# Mutations in a nanobody designed against a DUF4259 domain-containing protein

Target, the DUF4259 domain-containing protein from Limnoglobus roseus: MGSWGPEPWANDTASDWYDDLFEQTGFARRVEEAMRLDVSGDEETVRAAAYLVVVLARGTVWPGDRRAVLELAASKLQEMLDREDELDLPDHHLDRVREELQVLRDRLAGGRG

Starting nanobody (VHH), numbered sequentially along the chain: QVQLQESGGGLVQAGGSLRLSCAASGNISSIKIIGWYRQAPGKEREFVAGINDEYTYYADSVKGRFTISRDNAKNTVYLQMNSLKPEDTAVYYCAAKVSGKGWTYWGQGTQVTVSS

Co-folded model of the target and the binder:
Amino acid sequence: MGSWGPEPWANDTASDWYDDLFEQTGFARRVEEAMRLDVSGDEETVRAAAYLVVVLARGTVWPGDRRAVLELAASKLQEMLDREDELDLPDHHLDRVREELQVLRDRLAGGRG
Amino acid sequence: QVQLQESGGGLVQAGGSLRLSCAASGNISSIKIIGWYRQAPGKEREFVAGINDEYTYYADSVKGRFTISRDNAKNTVYLQMNSLKPEDTAVYYCAAKVSGKGWTYWGQGTQVTVSS
């Protein structure tokens, strides 16, 4: 059953190992909890958690409803951009948030059939 | 928790085409990858093609001839098989790998027979 691609995640061994790691640490749950915090008081934590989704929710790494976690991350980053004046974020920080959001949106668009 | 039902198999002449369908039901949002394996009599089951939100994958033996696609509105995965060869004769199984438990779900299979 083995392998379906050349990427490091594209085989049964890697996929099962990621599932075990995420389960044992509660990783997905903890990342989602942090992302659901209010951006007006916890924007740095929200962005840090969303960045783990940017990096790790790819291929066959992330367990469970991967599309839902991508959508949550994208919505929270968009909220930060929509409230930029309130959050008083520097322009070069906002530029990086836009880049992070674009990665998430590209990934969501790639799944359309 | 995930049910898979194949359709579209049959008899076709070499050089012909067939389109297989796999309808998925249940908790399909938990699927990491869904796709197709095949098994010819007396041979091991082998990977044919797979798809998820981000990637498509193909066995070397079918690249350029087979195309996997997905219709999310219908929860259905398709395998368009062109330029069929007698070597493609097999039972084709839809299969899904689900996160969280390491389980892989299998359909009942659909026969594809390519005659010369």

All structures and binding effects described here are computed rather than measured.

## E54I/V98H

With E54I/V98H, predicted binding to the target drops. In the starting design, E54 of CDR2 forms salt bridges with target R66 and R107, packs against R58 and R107, and hydrogen-bonds to the G59 backbone. Binder V98, in CDR3, makes no lasting contact. The variant cannot be placed reliably on the target, so the loss cannot be traced to either mutation. The starting design remains the current lead.

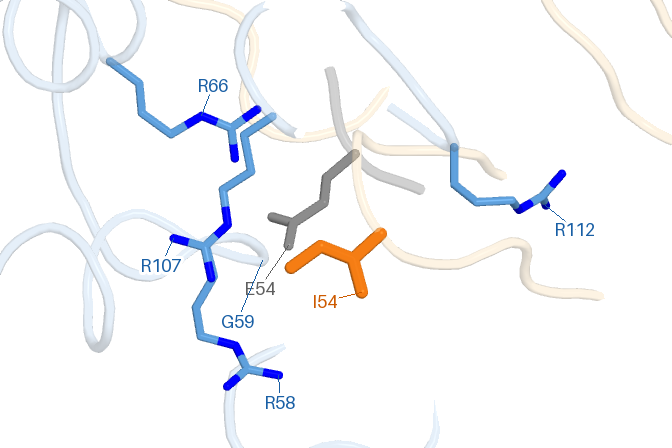
E54I near target R58, G59, R66 and R107, with the old side chain gray, the new one orange and target residues blue. Only one of the repeated predictions is pictured each time, with dashes for its possible hydrogen bonds; some don't hold up in repeat predictions, and the text doesn't count them.

## T104G

T104G counts as a winner for predicted binding. Neither threonine nor glycine at this CDR3 position touches the target consistently, but hydrogen bonds appear from binder S99 to target D19 and from binder W103 to target D12. Glycine's backbone freedom may let the loop settle against the acidic helix bearing these aspartates. The variant becomes the current lead.

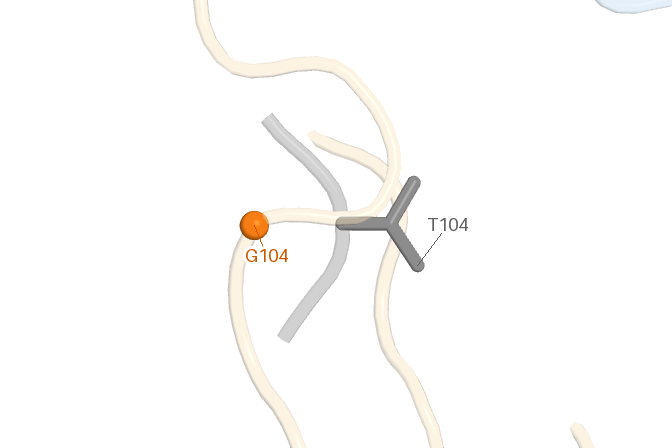
The T104G site, with no target residue close enough to be drawn.

## N52G/Y55W

Grafting N52G/Y55W onto the current lead loosens its modelled grip on the target. In the lead's CDR2, N52 hydrogen-bonds to the backbone of target G59, while Y55 lies against target W9 and G59 and hydrogen-bonds to R58. No dependable binding geometry emerges for the variant, leaving the cause unresolved. Neither mutation is kept.

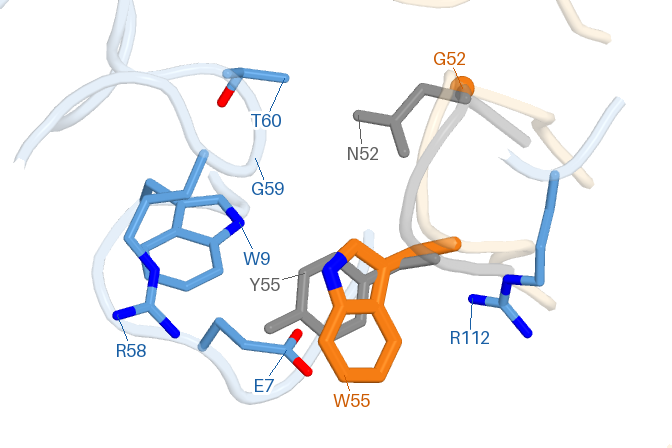
N52G/Y55W near target W9, R58, G59 and T60.

## Y55D

With Y55D, the complex is expected to form about as readily as before. Aspartate gives up the tyrosine's contacts with target W9 and R58 and only grazes G59. Binder D53 also loses a salt bridge to target R67, and binder Y57 leaves target G5. The contacts do not explain why this costs so little, but the ring at position 55 appears dispensable in this lead, which stays unchanged.

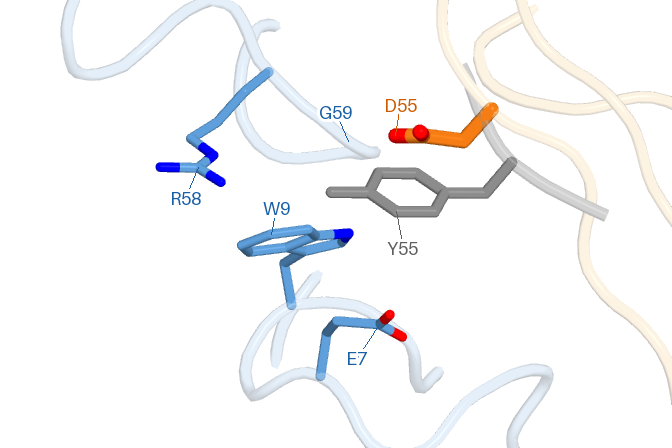
Y55D near target E7, W9, R58 and G59.

## N52D/D53Y

After N52D/D53Y, the predicted affinity is higher. Binder residue 52 now rests against target G59 instead of hydrogen-bonding to its backbone. Binder Y53 replaces a salt bridge to target R67 with a hydrogen bond, and packs along R66, R67 and L70. An aromatic ring plausibly suits this helix, where arginine stems and a leucine offer nonpolar surface, although the two mutations are not separated. Both are carried forward, despite the loss of the salt bridge between binder E54 and target R66.

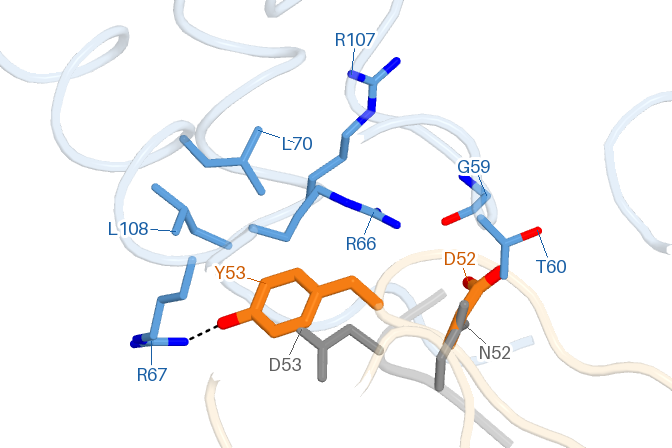
N52D/D53Y near target G59, R66, R67 and L70.

## Y57Q

Modelling Y57Q suggests poorer binding. Binder Y57, in CDR2, packs against target W4 and A10 and hydrogen-bonds to W9. Glutamine retains the W4 contact and finds a hydrogen bond to target E7, but loses A10 and W9. This tryptophan-rich N-terminal loop probably prefers a broad ring to a flexible amide. The current lead keeps Y57.

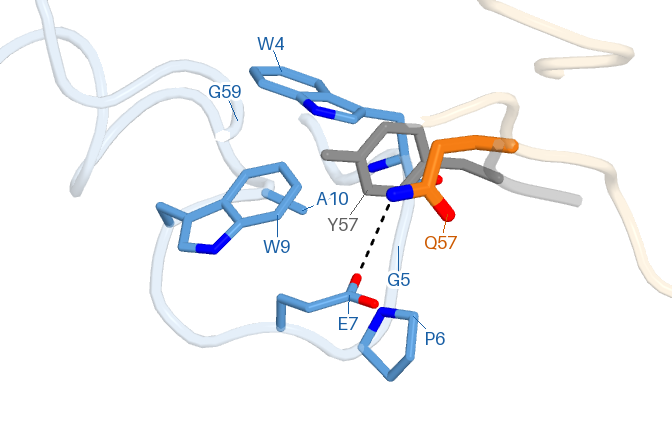
Y57Q near target W4, E7, W9 and A10.

## Y53W/Y55E/G102N

Computed binding falls with Y53W/Y55E/G102N. Binder W53 still covers target R66 and R67 but lacks the tyrosine's L70 contact and hydrogen bond to R67. Binder E55 abandons target W9, R58 and G59 and brings its negative charge close to target E7. In CDR3, N102 merely brushes target D12 and D16, where glycine had no stable contact. Binder E54 also loses target R58 and G59. Poorer packing and charge repulsion may both contribute, and the lead is unchanged.

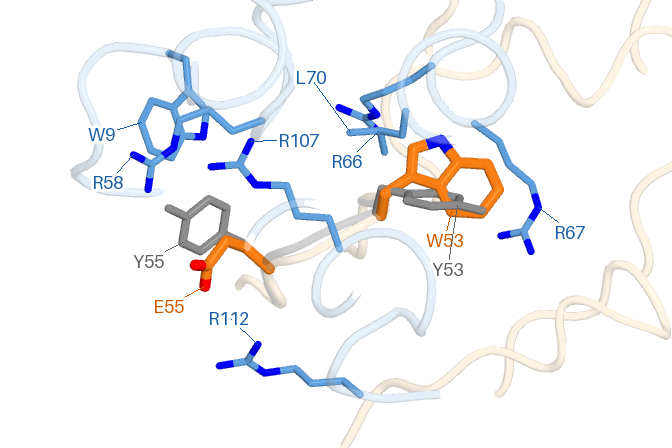
Y53W and Y55E near target W9, R58, R66, R67 and L70.

## I33L/K97L/S99Y

I33L/K97L/S99Y is a predicted winner for binding the target. In CDR1, L33 packs against target W4 and T60, as isoleucine did. In CDR3, L97 forfeits the lysine's salt bridges to target D12 and D16, keeps W4 and adds T60. Binder Y99 loses the serine's hydrogen bond to the target G64 backbone, but spans D19 and P63 and hydrogen-bonds to the side chain and backbone of E23.

Nearby, binder S29 and I31 form backbone-to-backbone hydrogen bonds with target D65, and binder K32 gains contact with target G64. Broader packing and these new bonds may outweigh the lost salt bridges, though no single mutation can be credited. All three enter the current lead.

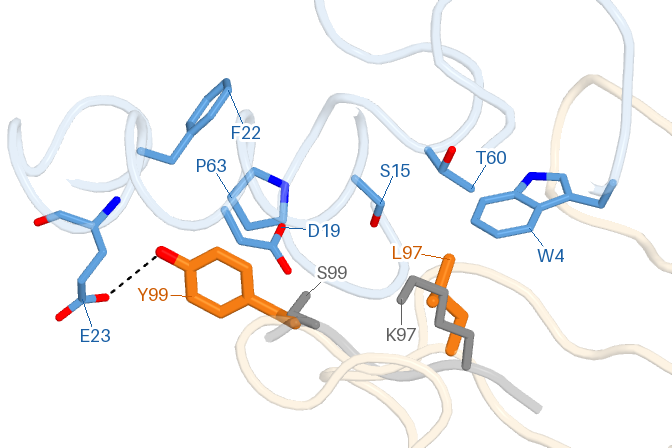
K97L and S99Y near target W4, D19, E23, T60 and P63.

## I31R/K32D

Adding I31R/K32D to CDR1 greatly weakens the predicted grip. In the lead, K32 forms a salt bridge with target D19, hydrogen-bonds to S15 and the T60 backbone, and packs against T60 and G64. Binder D32 hardly reaches T60. Binder R31 takes over the D19 salt bridge and bonds to the target T60 and W62 backbones, but binder residues 29 and 31 lose their backbone pairing with target D65. The links from binder L33 to target W4 and binder D52 to target R66 also disappear. Moving the positive charge by one residue seems to displace the surrounding interface, and the lead is retained.

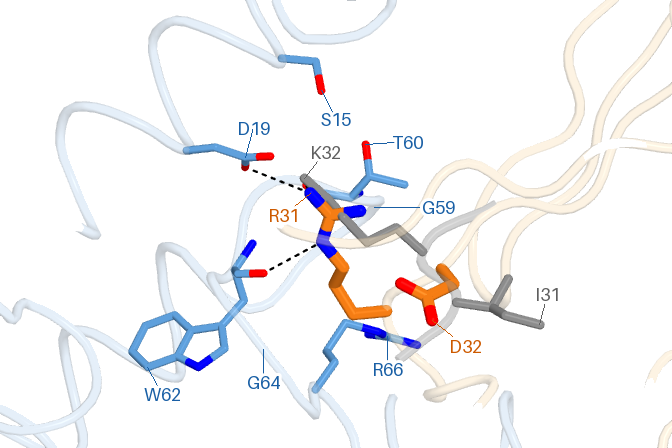
I31R/K32D near target S15, D19, T60 and W62, with the old binder laid onto the new pose.

## K32D

With K32D alone, the complex is predicted to form less readily. The aspartate sits near the like charge of target D19 and loses the lysine's bonds to S15 and T60. It contacts target P63 and the G64 backbone and forms a salt bridge with R66, while binder D52 loses its own bridge to that arginine. These contacts apparently cannot replace those of the lysine, which stays. The milder loss suggests that I31R adds to the damage in the preceding variant.

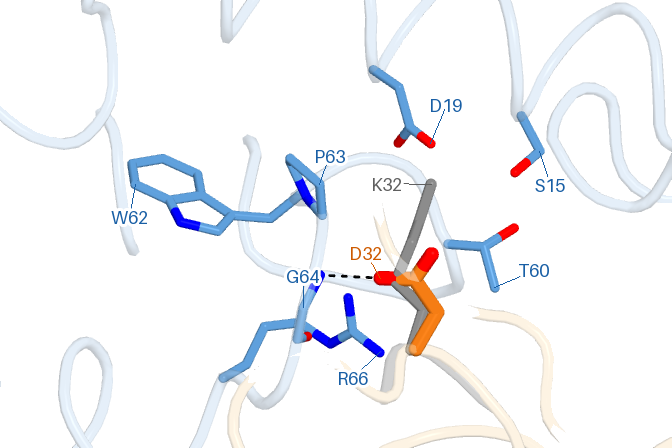
K32D near target S15, D19, P63, G64 and R66.

## G100R

After G100R, the computed affinity is about the same. This CDR3 residue keeps its backbone hydrogen bond to target D19, and the arginine adds packing on D19 and E23 and a salt bridge to E23. The cost of desolvating and ordering a long charged side chain may cancel the benefit. The current lead keeps glycine.

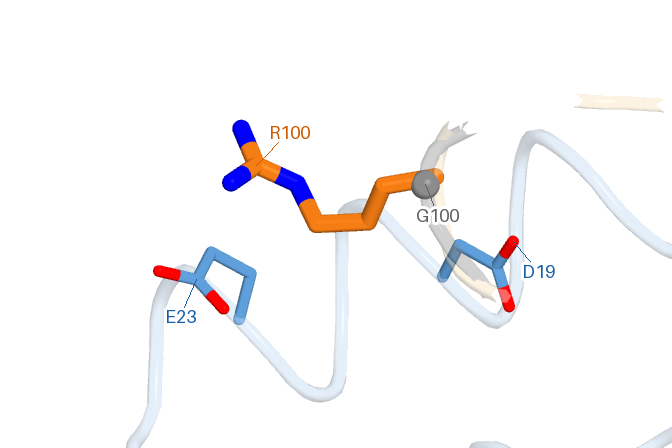
G100R near target D19 and E23.

## Y55L/Y99L

Modelling Y55L/Y99L points to much poorer binding. Binder L55 touches target E7 and W9 but loses R58 and G59. Binder L99 preserves packing on target D19 and P63 but has no hydroxyl to bond with E23. Since Y55D is tolerated in an earlier lead, position 99 is the likelier source of the loss, though this variant does not isolate it. Both tyrosines stay.

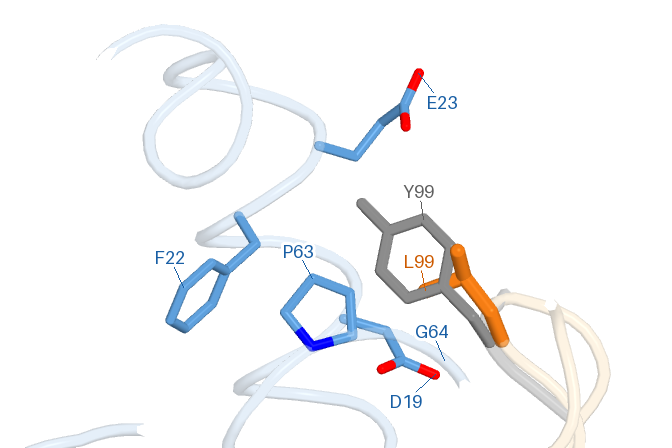
Y99L near target D19, F22, E23 and P63.

## K32L

Given K32L, predicted binding declines. Leucine touches only target P63 and cannot reproduce the lysine's polar bonds to S15, D19 and T60. The links from binder I31 to target D65 and binder D52 to target R66 are lost too. Removing the positive charge without reversing it is thus also costly, suggesting that the site needs more than nonpolar bulk. K32 is retained.

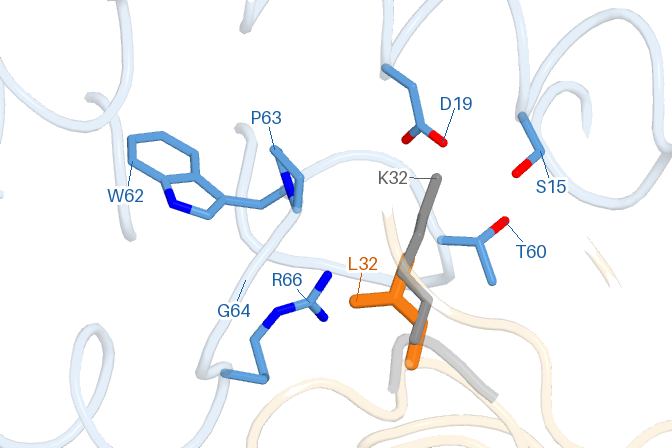
K32L near target S15, D19, T60 and P63.

## I31R/G100N/W103V

I31R/G100N/W103V is a heavy loser for predicted binding. In the lead, the backbones of I31 and G100 hydrogen-bond to target D65 and D19, respectively, while W103 of CDR3 packs against target W4 and hydrogen-bonds to D12. Valine has neither the indole's surface nor its hydrogen-bond donor. However, the variant yields no trustworthy model of the complex, so its contacts and the role of each mutation are unknown. None is kept.

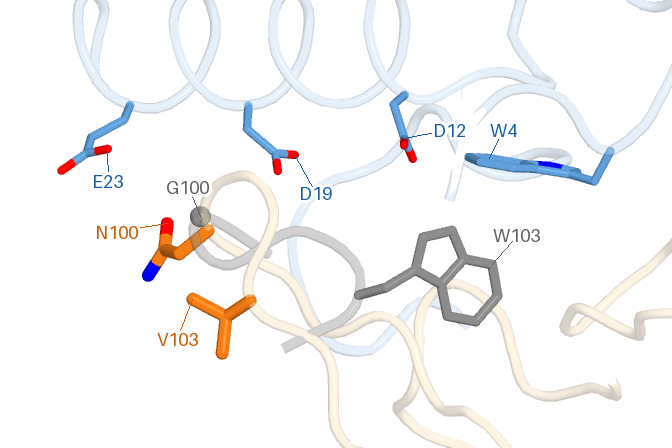
G100N and W103V near target W4, D12, D19 and E23.

## K32R

Introducing K32R into the current lead sharply loosens its modelled grip. Arginine keeps the bonds to target S15, D19 and T60 and adds one to the V61 backbone. It loses contact with target G64, however, and backbone hydrogen bonds vanish between binder I31 and target D65 and between binder Y53 and target G111. The contacts do not fully explain so large a loss, but the bulkier guanidinium may disturb the neighbouring loops. Charge alone appears insufficient, and lysine stays.

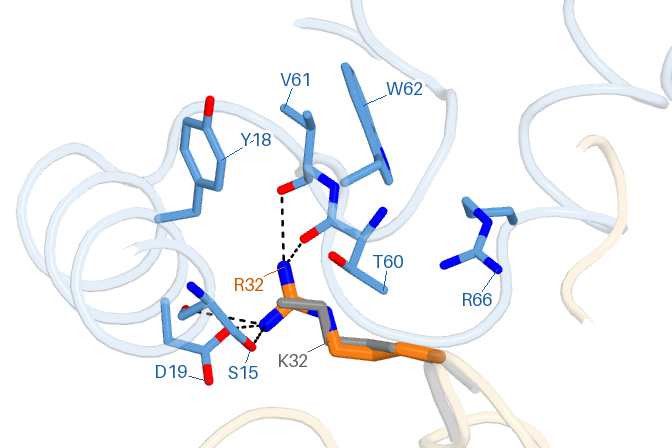
K32R near target S15, D19, T60 and V61.

## D52N/Y53D

With D52N/Y53D, which restores the starting residues, the complex is expected to form less readily. Binder N52 regains its hydrogen bond to the target G59 backbone but lacks the aspartate's salt bridge to R66. Binder D53 pairs with R66 instead, losing the tyrosine's contacts with target R67 and G111 and approaching the like charge of target D65. The acid therefore seems better placed at 52, with a ring at 53, and the current lead keeps that arrangement.

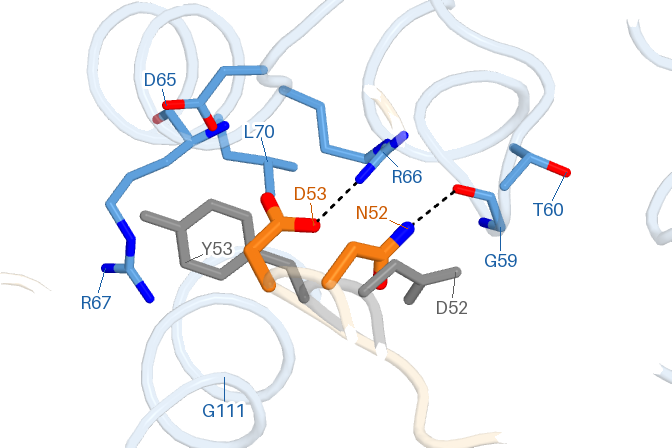
D52N/Y53D near target G59, D65, R66, R67 and G111.

## E54R

After E54R, the predicted affinity is higher. Binder E54 forms salt bridges with target R58 and R107, whereas R54 packs against target A109 and G110 and hydrogen-bonds to the A109 backbone. CDR2 shifts toward the target's C-terminus: binder Y53 gains target L70 and a bond to the R107 backbone, and binder Y55 leaves target W9 and reaches G113. Exposed carbonyls at the end of a helix suit a positive side chain, which may explain why the salt bridges can be spared. The mutation is carried forward.

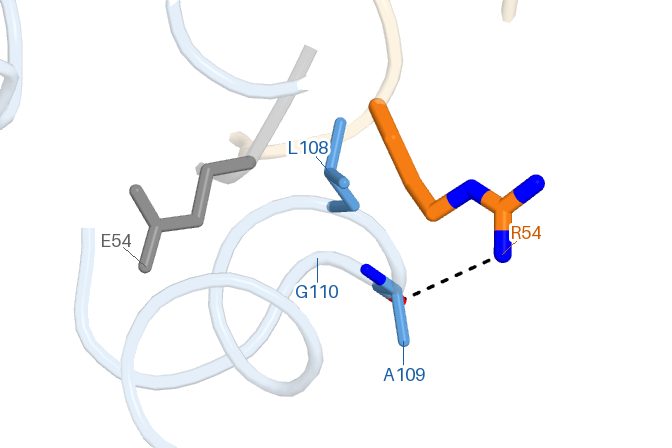
E54R near target L108, A109 and G110, with the old binder laid onto the new pose.

## Final design

The best design overall carries I33L/N52D/D53Y/E54R/K97L/S99Y/T104G. It is predicted to bind far better than the starting nanobody, and its interface is modelled with confidence.

Final sequence: QVQLQESGGGLVQAGGSLRLSCAASGNISSIKLIGWYRQAPGKEREFVAGIDYRYTYYADSVKGRFTISRDNAKNTVYLQMNSLKPEDTAVYYCAALVYGKGWGYWGQGTQVTVSS

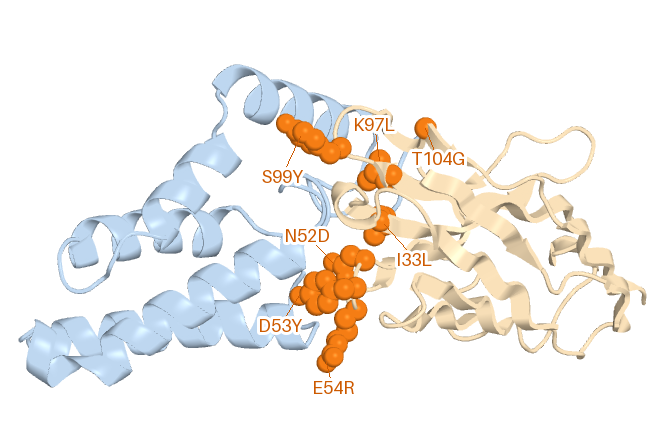
The final complex, with the target pale blue, the binder pale orange and side chains that differ from the start as orange spheres.

## What the target wants from a binder

The predictions favor lysine at binder position 32, linking target S15, D19 and T60. Aspartate, leucine and especially arginine do worse there. They also favor preserving the backbone pairing of binder residues 29 and 31 with target D65. Both variants containing I31R fare much worse, although it is never tested alone.

Around target W4, the favored surface is nonpolar and aromatic, formed by binder L33, F47, Y57, L97 and W103, with framework Y37 and W106 covering target M1. Along the acidic helix, rings that also donate hydrogen bonds appear useful: binder W103 for target D12 and binder Y99 for target E23. Glycine is preferred to threonine at binder position 104, probably through loop conformation.

In CDR2, the predictions favor D52 facing target R66 together with Y53 against target R67 and L70, and R54 at the end of the target's last helix. Position 55 is less clearly constrained.

The predictions argue against replacing Y57 with glutamine and, less directly, against losing the Y99 hydroxyl or placing acids near target E7, D19 or D65. They give little reason to pursue salt bridges for their own sake: G100R adds one without benefit, while E54R gives them up and improves predicted binding.